# A nanobody against a transposase IS200-like domain

A site built from helices and loops, with greasy side chains lying among charged ones, poses a problem of fit: a binder must cover the nonpolar surface without stripping water from charges it cannot pair. On this target, a transposase IS200-like domain-containing protein, the site combined proline, valine and aromatic rings with nearby lysines. The binder was a nanobody (VHH) of 113 residues. All structures and outcomes described here were computed from predicted interfaces, and none was measured.

Target sequence: MNSQTSKVYLFIHVITCVKNKEPLLTKPVRTVLFAHIKKHATENGINVLSVNGTDDHMHIVVQMMPTQNLAQIMKSIRTDSSAWINDGNFIKSHFEWEEGFAALSVSPSGIKQVLDYLEKQEEHHKTKTLESELEVFQKIQI

Starting nanobody: QVQLVESGGGLVQPGRSLRLSCAASGYTFSDNFNAWYRQAPGKQRELVASILDDGKTAYADSVKGRFTISRDNGKNTVYLQMNSLKPEDTAVYYCNVPPRNYWGQGTQVTVSS

Computed backbone of the complex, before any changes:
Amino acid sequence: MNSQTSKVYLFIHVITCVKNKEPLLTKPVRTVLFAHIKKHATENGINVLSVNGTDDHMHIVVQMMPTQNLAQIMKSIRTDSSAWINDGNFIKSHFEWEEGFAALSVSPSGIKQVLDYLEKQEEHHKTKTLESELEVFQKIQI
Amino acid sequence: QVQLVESGGGLVQPGRSLRLSCAASGYTFSDNFNAWYRQAPGKQRELVASILDDGKTAYADSVKGRFTISRDNGKNTVYLQMNSLKPEDTAVYYCNVPPRNYWGQGTQVTVSS
């Protein structure tokens, strides 16, 4: 048995949008899709702490192991979820995620607040747009 | 082989109720999600209600508060209780197991005065 000796707390908050921001993820569709994403992630050793979203985008919070690659994690989730939703005839048009995704690290002290934010996505989007959520990434200067 | 058989449709007046049933076989019912879809004449099929294996439900805005999806694992059956029916609810209703592509004949619901 491999004993875990390192204590690693790497949390990433990812936003990925439906291609062209089309509002294809109606509530009954995204409810089954997000449940599938969590199941698929678990089956592939990916620790998804939360997934939620609205009609046109998805937020995911992952806790990464040191051996994992964020690009590979997101490719796995996005490739599988798009195939899953297309196979299920949830919508007639071909579903695609927009190329690229936005990601921010989350401190261990901030993780609870981010998870609470995801849980309330529908409530937040009664007063906020996707564009306003993405503005934080436009303002980051390194 | 997965089989899904819808029943309970009919012709009703606006404001009335119907309960649709979907008898399922050929897969492990309790481990799967279920959904009700509808397709009105000349329109695309739309998902109107979903239920997860843990019982969590979700509804399209057009039916929320009026429709209730439920399931009975002992009978391998999914239900759609449709209250306060409106003419725009007129459609063939299908149940399915997302993401699988198993479609029965559906059951016709017609709401007209």
């Amino acid at each position: 048995m491999n004993s875990q000796t390192s204590k690693v707390y790497l949390f990433i908050h990812v936003i990925t949008c439906v291609k062209n921001k089309e509002p294809l993820l109606t509530k009954p569709v995204r409810t089954v899709l997000f449940a599938h994403i969590k199941k698929h992630a678990t089956e592939n050793g990916i620790n998804v702490l939360s997934v939620n979203g609205t009609d046109d985008h998805m937020h995911i919070v992952v806790q990464m192991m040191p051996t994992q690659n964020l690009a590979q994690i997101m490719k796995s989730i996005r490739t599988d979820s798009s195939a899953w939703i297309n196979d299920g005839n949830f919508i007639k048009s071909h579903f695609e995620w927009e190329e690229g995704f936005a990601a921010l690290s989350v401190s261990p002290s901030g993780i609870k607040q981010v998870l609470d934010y995801l849980e309330k996505q529908e409530e937040h989007h009664k007063t906020k747009t996707l564009e306003s959520e993405l503005e934080v990434f436009q303002k980051i200067q390194i | 082989q997965v089989q899904l058989v819808e029943s309970g449709g009919g012709l009703v007046q606006p404001g009335r109720s119907l309960r649709l049933s979907c008898a399922a076989s050929g897969y492990t019912f309790s481990d799967n999600f279920n959904a009700w879809y509808r397709q009105a004449p000349g329109k695309q099929r739309e998902l109107v209600a979903s239920i997860l294996d843990d019982g969590k439900t979700a509804y399209a805005d057009s039916v929320k508060g009026r429709f209730t999806i439920s399931r009975d694992n002992g009978k391998n059956t999914v239900y759609l209780q449709m209250n306060s029916l409106k003419p725009e609810d007129t459609a063939v209703y299908y149940c399915n197991v997302p993401p699988r592509n198993y479609w029965g004949q559906g059951t016709q619901v017609t709401v007209s005065s």

Numbering runs sequentially along each chain and follows no antibody scheme. At the start, the binder's Phe33 in CDR1 lay against target Val32, Ala35, His36 and Trp84. CDR2 covered the target helix from Lys27 to Ala35, while CDR3 met target Trp84, Asn89 and Phe90. Each variant was made from the best design so far, called the parent sequence.

## 1. Asn32 to Asp, Tyr59 to Leu, Arg100 to Lys

Binder Asn32 in CDR1 and Arg100 in CDR3 had no consistent target contact, and Tyr59 in CDR2 only grazed target Lys27 and Pro28. With these three changes, predicted binding came out stronger than for the starting design, and the variant became the parent sequence.

The new residues were just as peripheral. Elsewhere, binder Ala60 gained contact with target Pro28, and binder Tyr37 left target Phe90. These shifts did not clearly explain the gain.

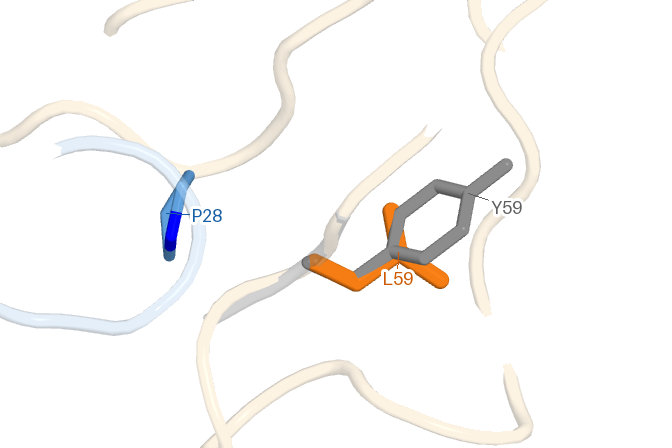
Tyr59 to Leu near target Pro28, with the old side chain in gray, the new one in orange and the target in blue. Dashes in these pictures mark polar contacts in a single prediction; the text goes by what most predictions agree on, which may be fewer bonds.

## 2. Phe33 to Tyr, Leu52 to Lys

In the parent sequence, binder Phe33 touched target Val32, Ala35, His36, Lys39 and Trp84, while Leu52 in CDR2 covered target Thr31, Val32 and Ala35. In this variant, predicted recognition of the target was far poorer.

No reliable binding arrangement emerged. Burying a hydroxyl or a charge against this largely nonpolar patch was probably costly, though the two effects could not be separated.

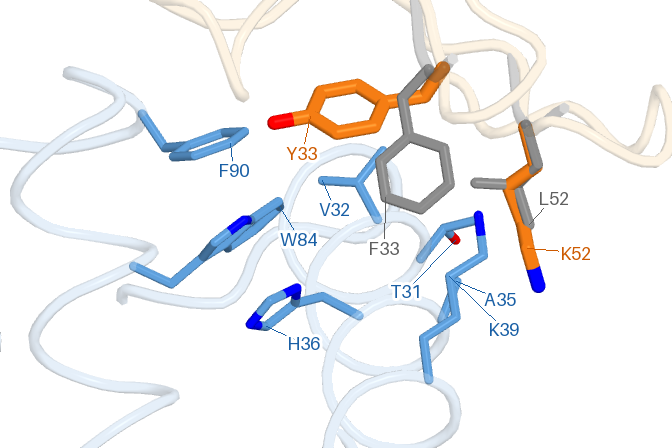
Phe33 to Tyr and Leu52 to Lys, laid onto the parent's pose near target Thr31, Val32, Ala35 and Trp84.

## 3. Leu52 to Ser, Asp53 to Gly, Leu59 to Met

Within CDR2, Leu52 rested on target Thr31, Val32 and Ala35, Asp53 formed a salt bridge with target Lys39, and Leu59 brushed target Lys27 and Pro28. Swapping in Ser, Gly and Met was predicted to leave a much weaker binder.

Ser52 hardly reached the helix, and Gly53 made no lasting contact. Binder Gln44 gained a hydrogen bond to target Lys92, but packing elsewhere loosened. Losing both nonpolar cover and a charge pair was the likely cost.

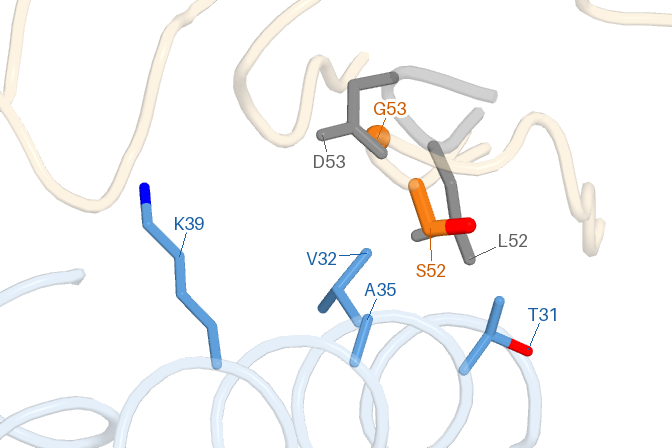
Leu52 to Ser and Asp53 to Gly beside target Thr31, Val32, Ala35 and Lys39.

## 4. Asp32 to Asn, Ala58 to Ser

Binder Asp32 had no regular partner, whereas Ala58 in CDR2 sat against target Lys27, Pro28 and Thr31. Modelled engagement of the target by this variant waned sharply.

Ser58 formed a hydrogen bond to target Thr31 but lost its packing against Pro28, and Asn32 stayed out of contact. A new hydrogen bond need not repay the cost of taking a hydroxyl out of water, although the reversal at binder position 32 may also have mattered.

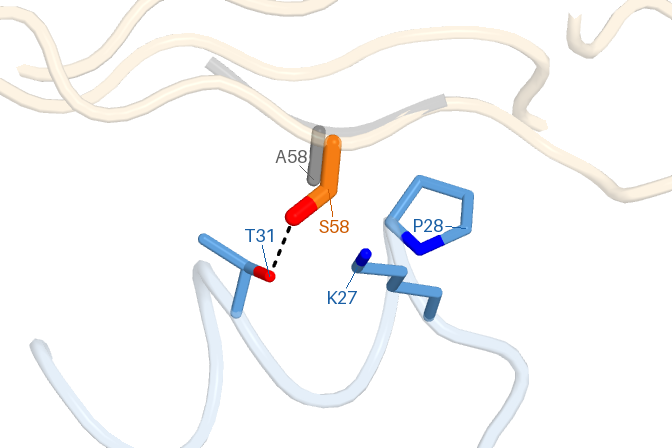
Ala58 to Ser beside target Lys27, Pro28 and Thr31.

## 5. Phe33 to Leu, Pro99 to Ile

Binder Phe33 spanned target Val32, Ala35, His36, Lys39 and Trp84, and Pro99 in CDR3 met target Trp84 and Asp87. With Leu and Ile in their places, computed binding came out far weaker than for the parent sequence.

Leu33 kept only target Val32, and Ile99 only target Trp84. Binder Leu47 and Ser50 also lost some packing. Leucine apparently could not cover the surface reached by a flat ring.

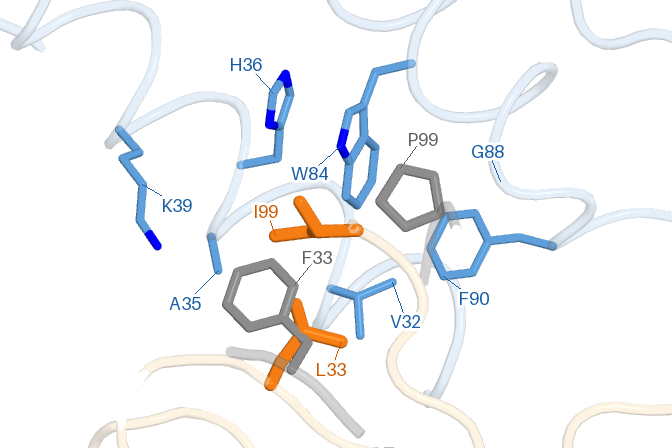
Phe33 to Leu and Pro99 to Ile near target Val32, His36, Trp84 and Phe90.

## 6. Phe33 to Leu, Leu52 to Phe, Pro99 to Thr

Binder Phe33 and Leu52 shared target Val32 and Ala35, while binder Pro99 touched target Trp84 and Asp87. In this variant, modelled recognition was much poorer than in the parent sequence.

The complex could not be placed with confidence. A ring at position 52 seemingly did not replace the ring at 33, at least alongside Thr99.

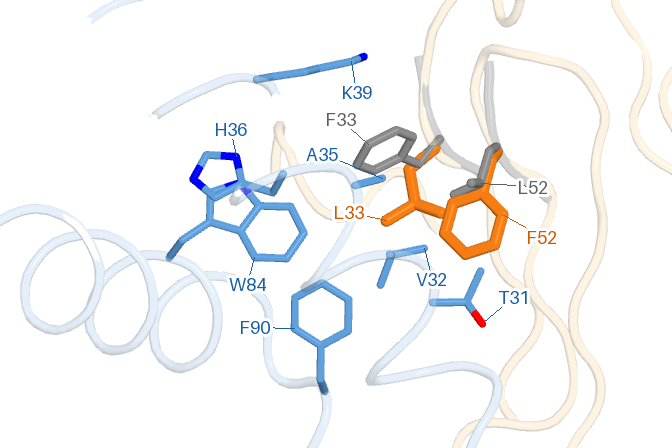
Phe33 to Leu and Leu52 to Phe, superimposed on the parent's pose near target Thr31, Val32, Ala35 and Trp84.

## 7. Phe33 to Leu, Ala58 to Gln

Binder Phe33 bridged target Val32, His36 and Trp84, and binder Ala58 lay by target Lys27, Pro28 and Thr31. Swapping in Leu and Gln left a far weaker binder in the prediction.

There was no dependable pose to inspect. Glutamine may have crowded a tight spot, but removal of the ring could have been sufficient.

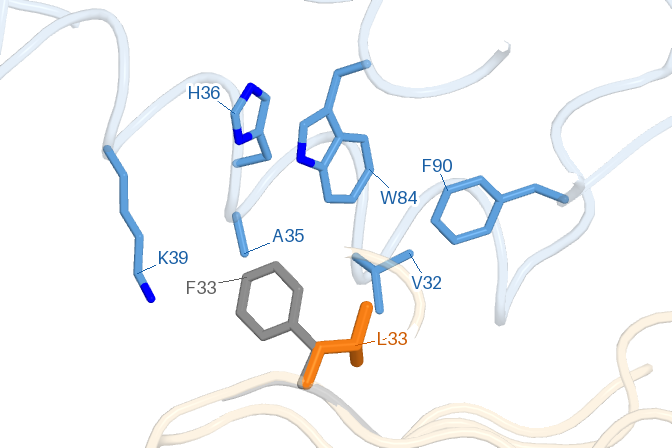
Phe33 to Leu, laid onto the parent's pose among target Val32, Ala35, His36 and Trp84.

## 8. Phe33 to Leu

Only binder Phe33 was changed, at its seat against target Val32, Ala35, His36, Lys39 and Trp84. Predicted engagement of the target fell steeply.

The binder found no well-defined position. This change alone was thus enough for a large loss, so its companions in variants 5 to 7 could not be judged. Hydrophobicity without the breadth of a ring appeared inadequate here.

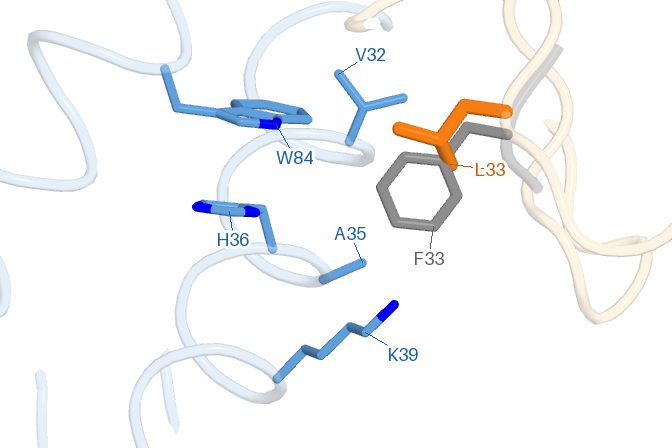
Phe33 to Leu with target Val32, Ala35, His36, Lys39 and Trp84.

## 9. Ala58 to Ser, Leu59 to Tyr, Lys100 to Arg

Binder Ala58 pressed against target Lys27, Pro28 and Thr31, neighbouring Leu59 skimmed the first two, and Lys100 had no stable partner. With these changes, predicted binding came out far weaker than for the parent sequence.

The pose was too uncertain to show why. Ser58 was shared with variant 4 and so fell under suspicion, but both times it came with reversions to starting residues.

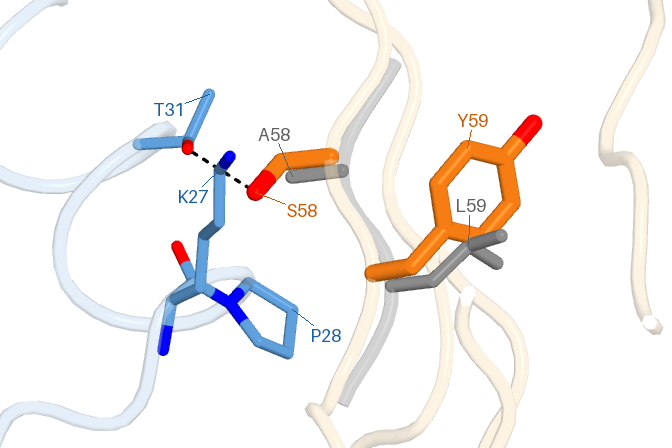
Ala58 to Ser and Leu59 to Tyr near target Lys27, Pro28 and Thr31.

## 10. Ala58 to Gly

This change removed the methyl group of binder Ala58, which lay against target Lys27, Pro28 and Thr31. In the Gly58 variant, predicted recognition was improved, and it became the parent sequence.

Glycine touched those residues only lightly. Binder Lys64 moved away from the like charge of target Lys27, although binder Asp61 approached target Asp55 and binder Leu47 lost target Phe90. Removing the methyl perhaps let CDR2 settle more comfortably against the helix.

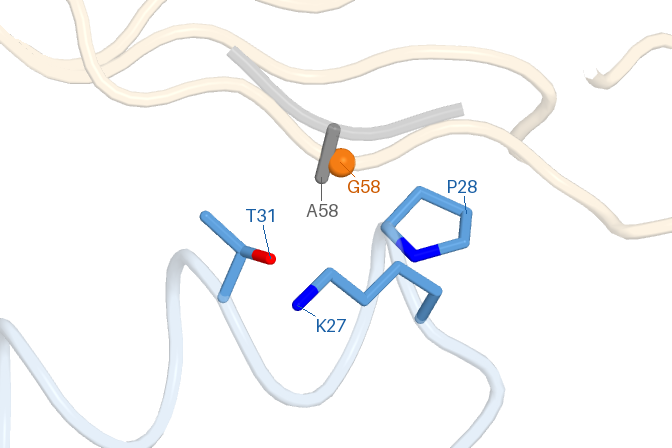
Ala58 to Gly beside target Lys27, Pro28 and Thr31.

## 11. Phe33 to Asn, Leu52 to Ile, Gly58 to Arg

Binder Phe33 and Leu52 covered the patch around target Val32 and Ala35, and binder Gly58 lay lightly over target Pro28. Swapping in Asn, Ile and Arg was predicted to leave a much weaker binder.

The nanobody adopted a different pose. Asn33 hydrogen-bonded to target Asp55 and the backbone of Pro23, Ile52 rested on both, and Arg58 paired with target Glu131. These contacts apparently did not make up for the original nonpolar fit.

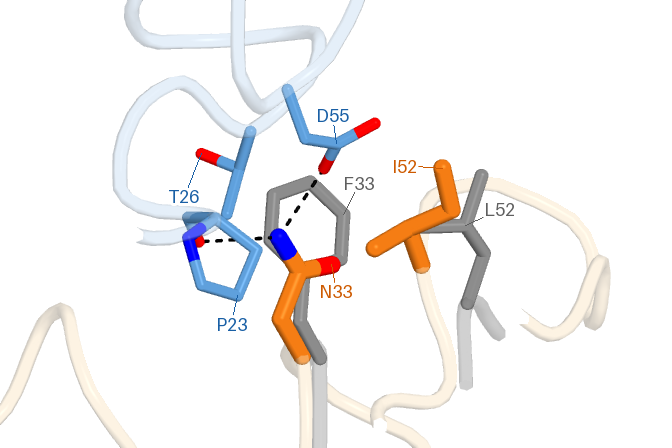
Phe33 to Asn and Leu52 to Ile near target Pro23, Thr26 and Asp55, with the old binder laid onto the new pose.

## 12. Leu59 to Tyr, Pro99 to Gln

Binder Leu59 grazed target Lys27 and Pro28, and binder Pro99 now lay against target Trp84 and Phe90. Computed engagement of the target by this variant waned greatly.

Tyr59 remained marginal, Gln99 only brushed target Trp84, and binder Ala60 lost target Pro28. A flexible amide probably suited the aromatic patch less well than proline, though tyrosine may have shared the blame.

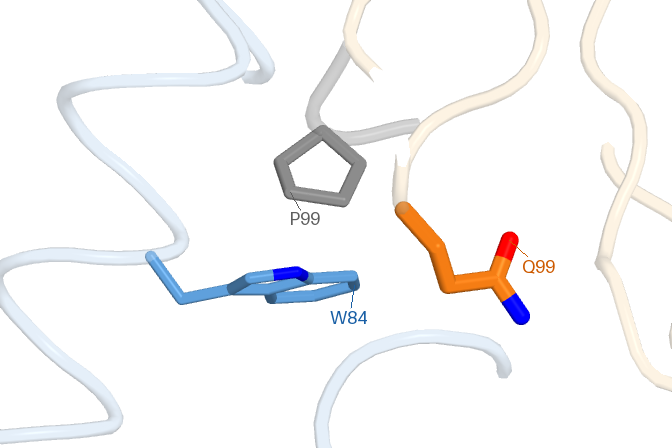
Pro99 to Gln beside target Trp84, with the old binder laid onto the new pose.

## 13. Lys56 to Arg, Pro98 to Leu, Pro99 to Asn

Lys56 in CDR2 just reached target Thr31. Both CDR3 prolines met target Phe90, and Pro99 also met target Trp84. With these changes, modelled binding came out weaker than for the parent sequence.

Leu98 kept target Phe90 and added Val32, but Arg56 and Asn99 made no persistent contact. The losses may have outweighed the longer nonpolar reach at position 98.

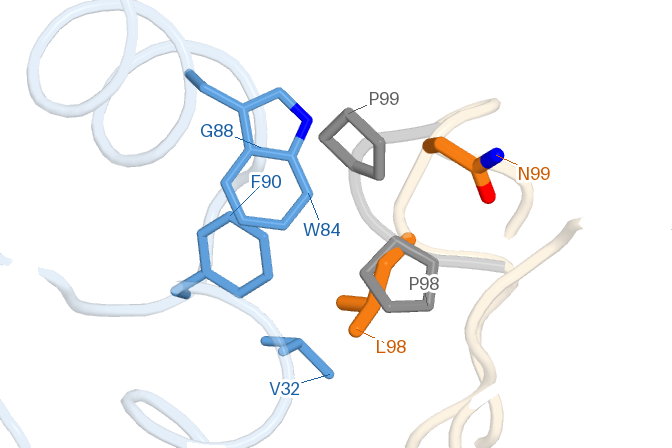
Pro98 to Leu and Pro99 to Asn near target Val32, Trp84, Gly88 and Phe90.

## 14. Leu59 to Tyr, Pro98 to Ser

Binder Leu59 bordered target Lys27 and Pro28, and binder Pro98 rested on target Phe90. In this variant, predicted recognition was far poorer than in the parent sequence.

No trustworthy pose resulted. A small polar serine would be a poor partner for a phenyl ring, but its effect was not separated from that of Tyr59.

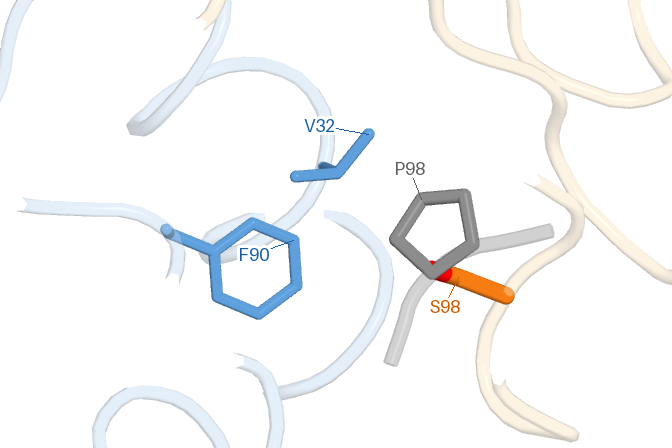
Pro98 to Ser, laid onto the parent's pose near target Val32 and Phe90.

## 15. Leu59 to Phe

Binder Leu59 made only glancing contact with target Lys27 and Pro28. Swapping in Phe was predicted to leave a weaker binder.

The ring touched the same residues just as faintly, while binder Pro99 lost target Phe90. Leucine was preferred, perhaps through an indirect effect on how the binder sat, since the local contacts offered no explanation.

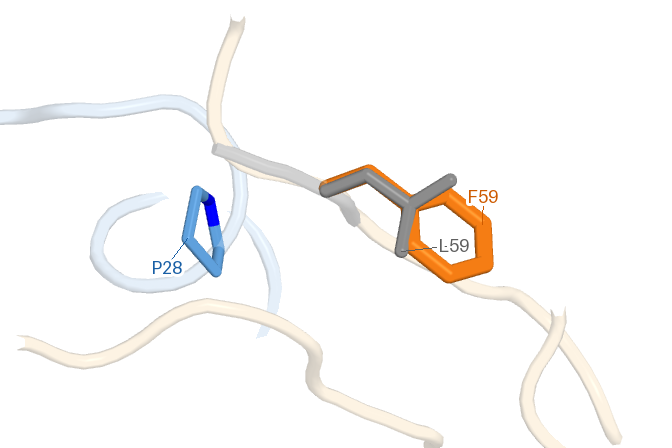
Leu59 to Phe beside target Pro28.

## 16. Phe33 to Arg, Gly58 to Pro

Binder Phe33 lay against target Val32, Ala35, His36 and Trp84, and binder Gly58 skimmed target Lys27, Pro28 and Thr31. Predicted engagement by this variant dropped sharply.

The binding geometry was unresolved. Arginine would bring charge to a mostly nonpolar patch, and proline would add bulk and restrict the backbone, so either could have been responsible.

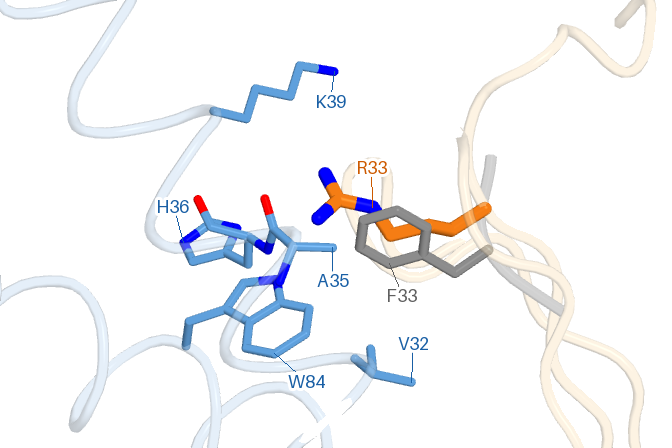
Phe33 to Arg among target Val32, Ala35, His36, Lys39 and Trp84.

## 17. Phe33 to Trp, Pro98 to Ile

Binder Phe33 touched target Val32, Ala35, His36 and Trp84, while binder Pro98 touched target Phe90. With Trp and Ile, predicted binding came out stronger than for the parent sequence, and both changes were kept.

Trp33 retained the same partners. Ile98 reached both target Trp84 and Phe90, as binder Pro99 withdrew from them. A broader ring and a branched aliphatic side chain plausibly covered the patch better, although neither could be credited alone.

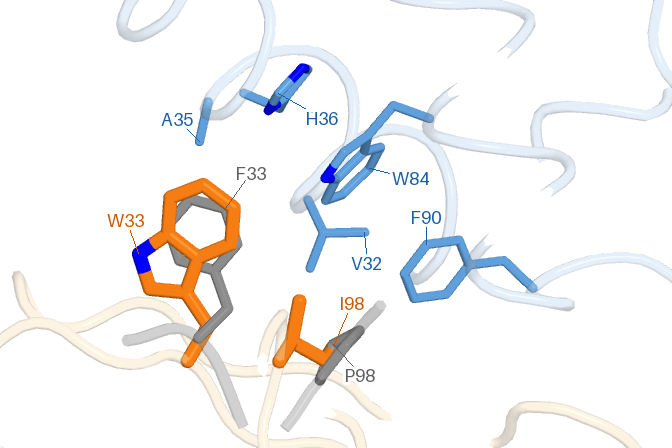
Phe33 to Trp and Pro98 to Ile with target Val32, Ala35, His36, Trp84 and Phe90.

## What the target asked of a binder

Variant 17 was the best design overall, with a confidently modelled interface and predicted binding far better than at the start. It carried Asp32, Trp33, Gly58, Leu59, Ile98 and Lys100.

Final nanobody: QVQLVESGGGLVQPGRSLRLSCAASGYTFSDDWNAWYRQAPGKQRELVASILDDGKTGLADSVKGRFTISRDNGKNTVYLQMNSLKPEDTAVYYCNVIPKNYWGQGTQVTVSS

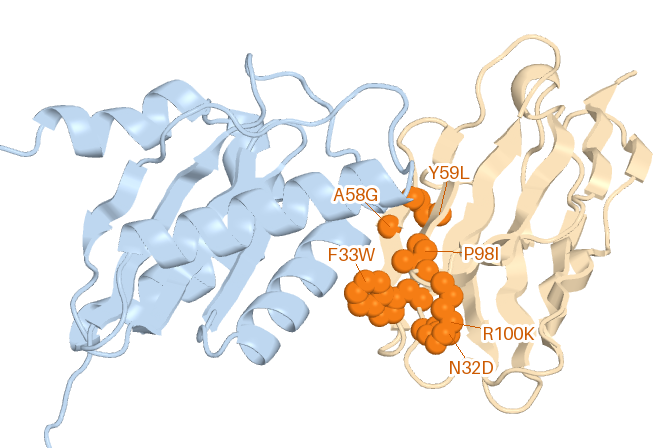
The final complex, with the target in pale blue, the binder in pale orange and the side chains that differ from the start as orange spheres.

The predictions favored a large aromatic side chain, Phe or Trp, at binder position 33, spanning target Val32, Ala35, His36 and Trp84. Beside it they favored keeping binder Leu52 over the helix, and nonpolar CDR3 residues, Pro or Ile at 98 with Pro at 99, by target Trp84 and Phe90. Around target Pro28, they preferred glycine to alanine at binder position 58 and leucine to phenylalanine at 59. Binder Leu47, Ser50 and Ala60 supplied the packing there, with Ser50 also hydrogen-bonded to the target backbone, though none of these was varied.

The clearest change to avoid was leucine at binder position 33. Variants with polar or charged replacements at 33, 52, 98 or 99, or anything larger than alanine at 58, also fared poorly, although these always came with other changes. Overall, the predictions favored well-fitted nonpolar cover, and new hydrogen bonds or salt bridges did not rescue variants that gave it up.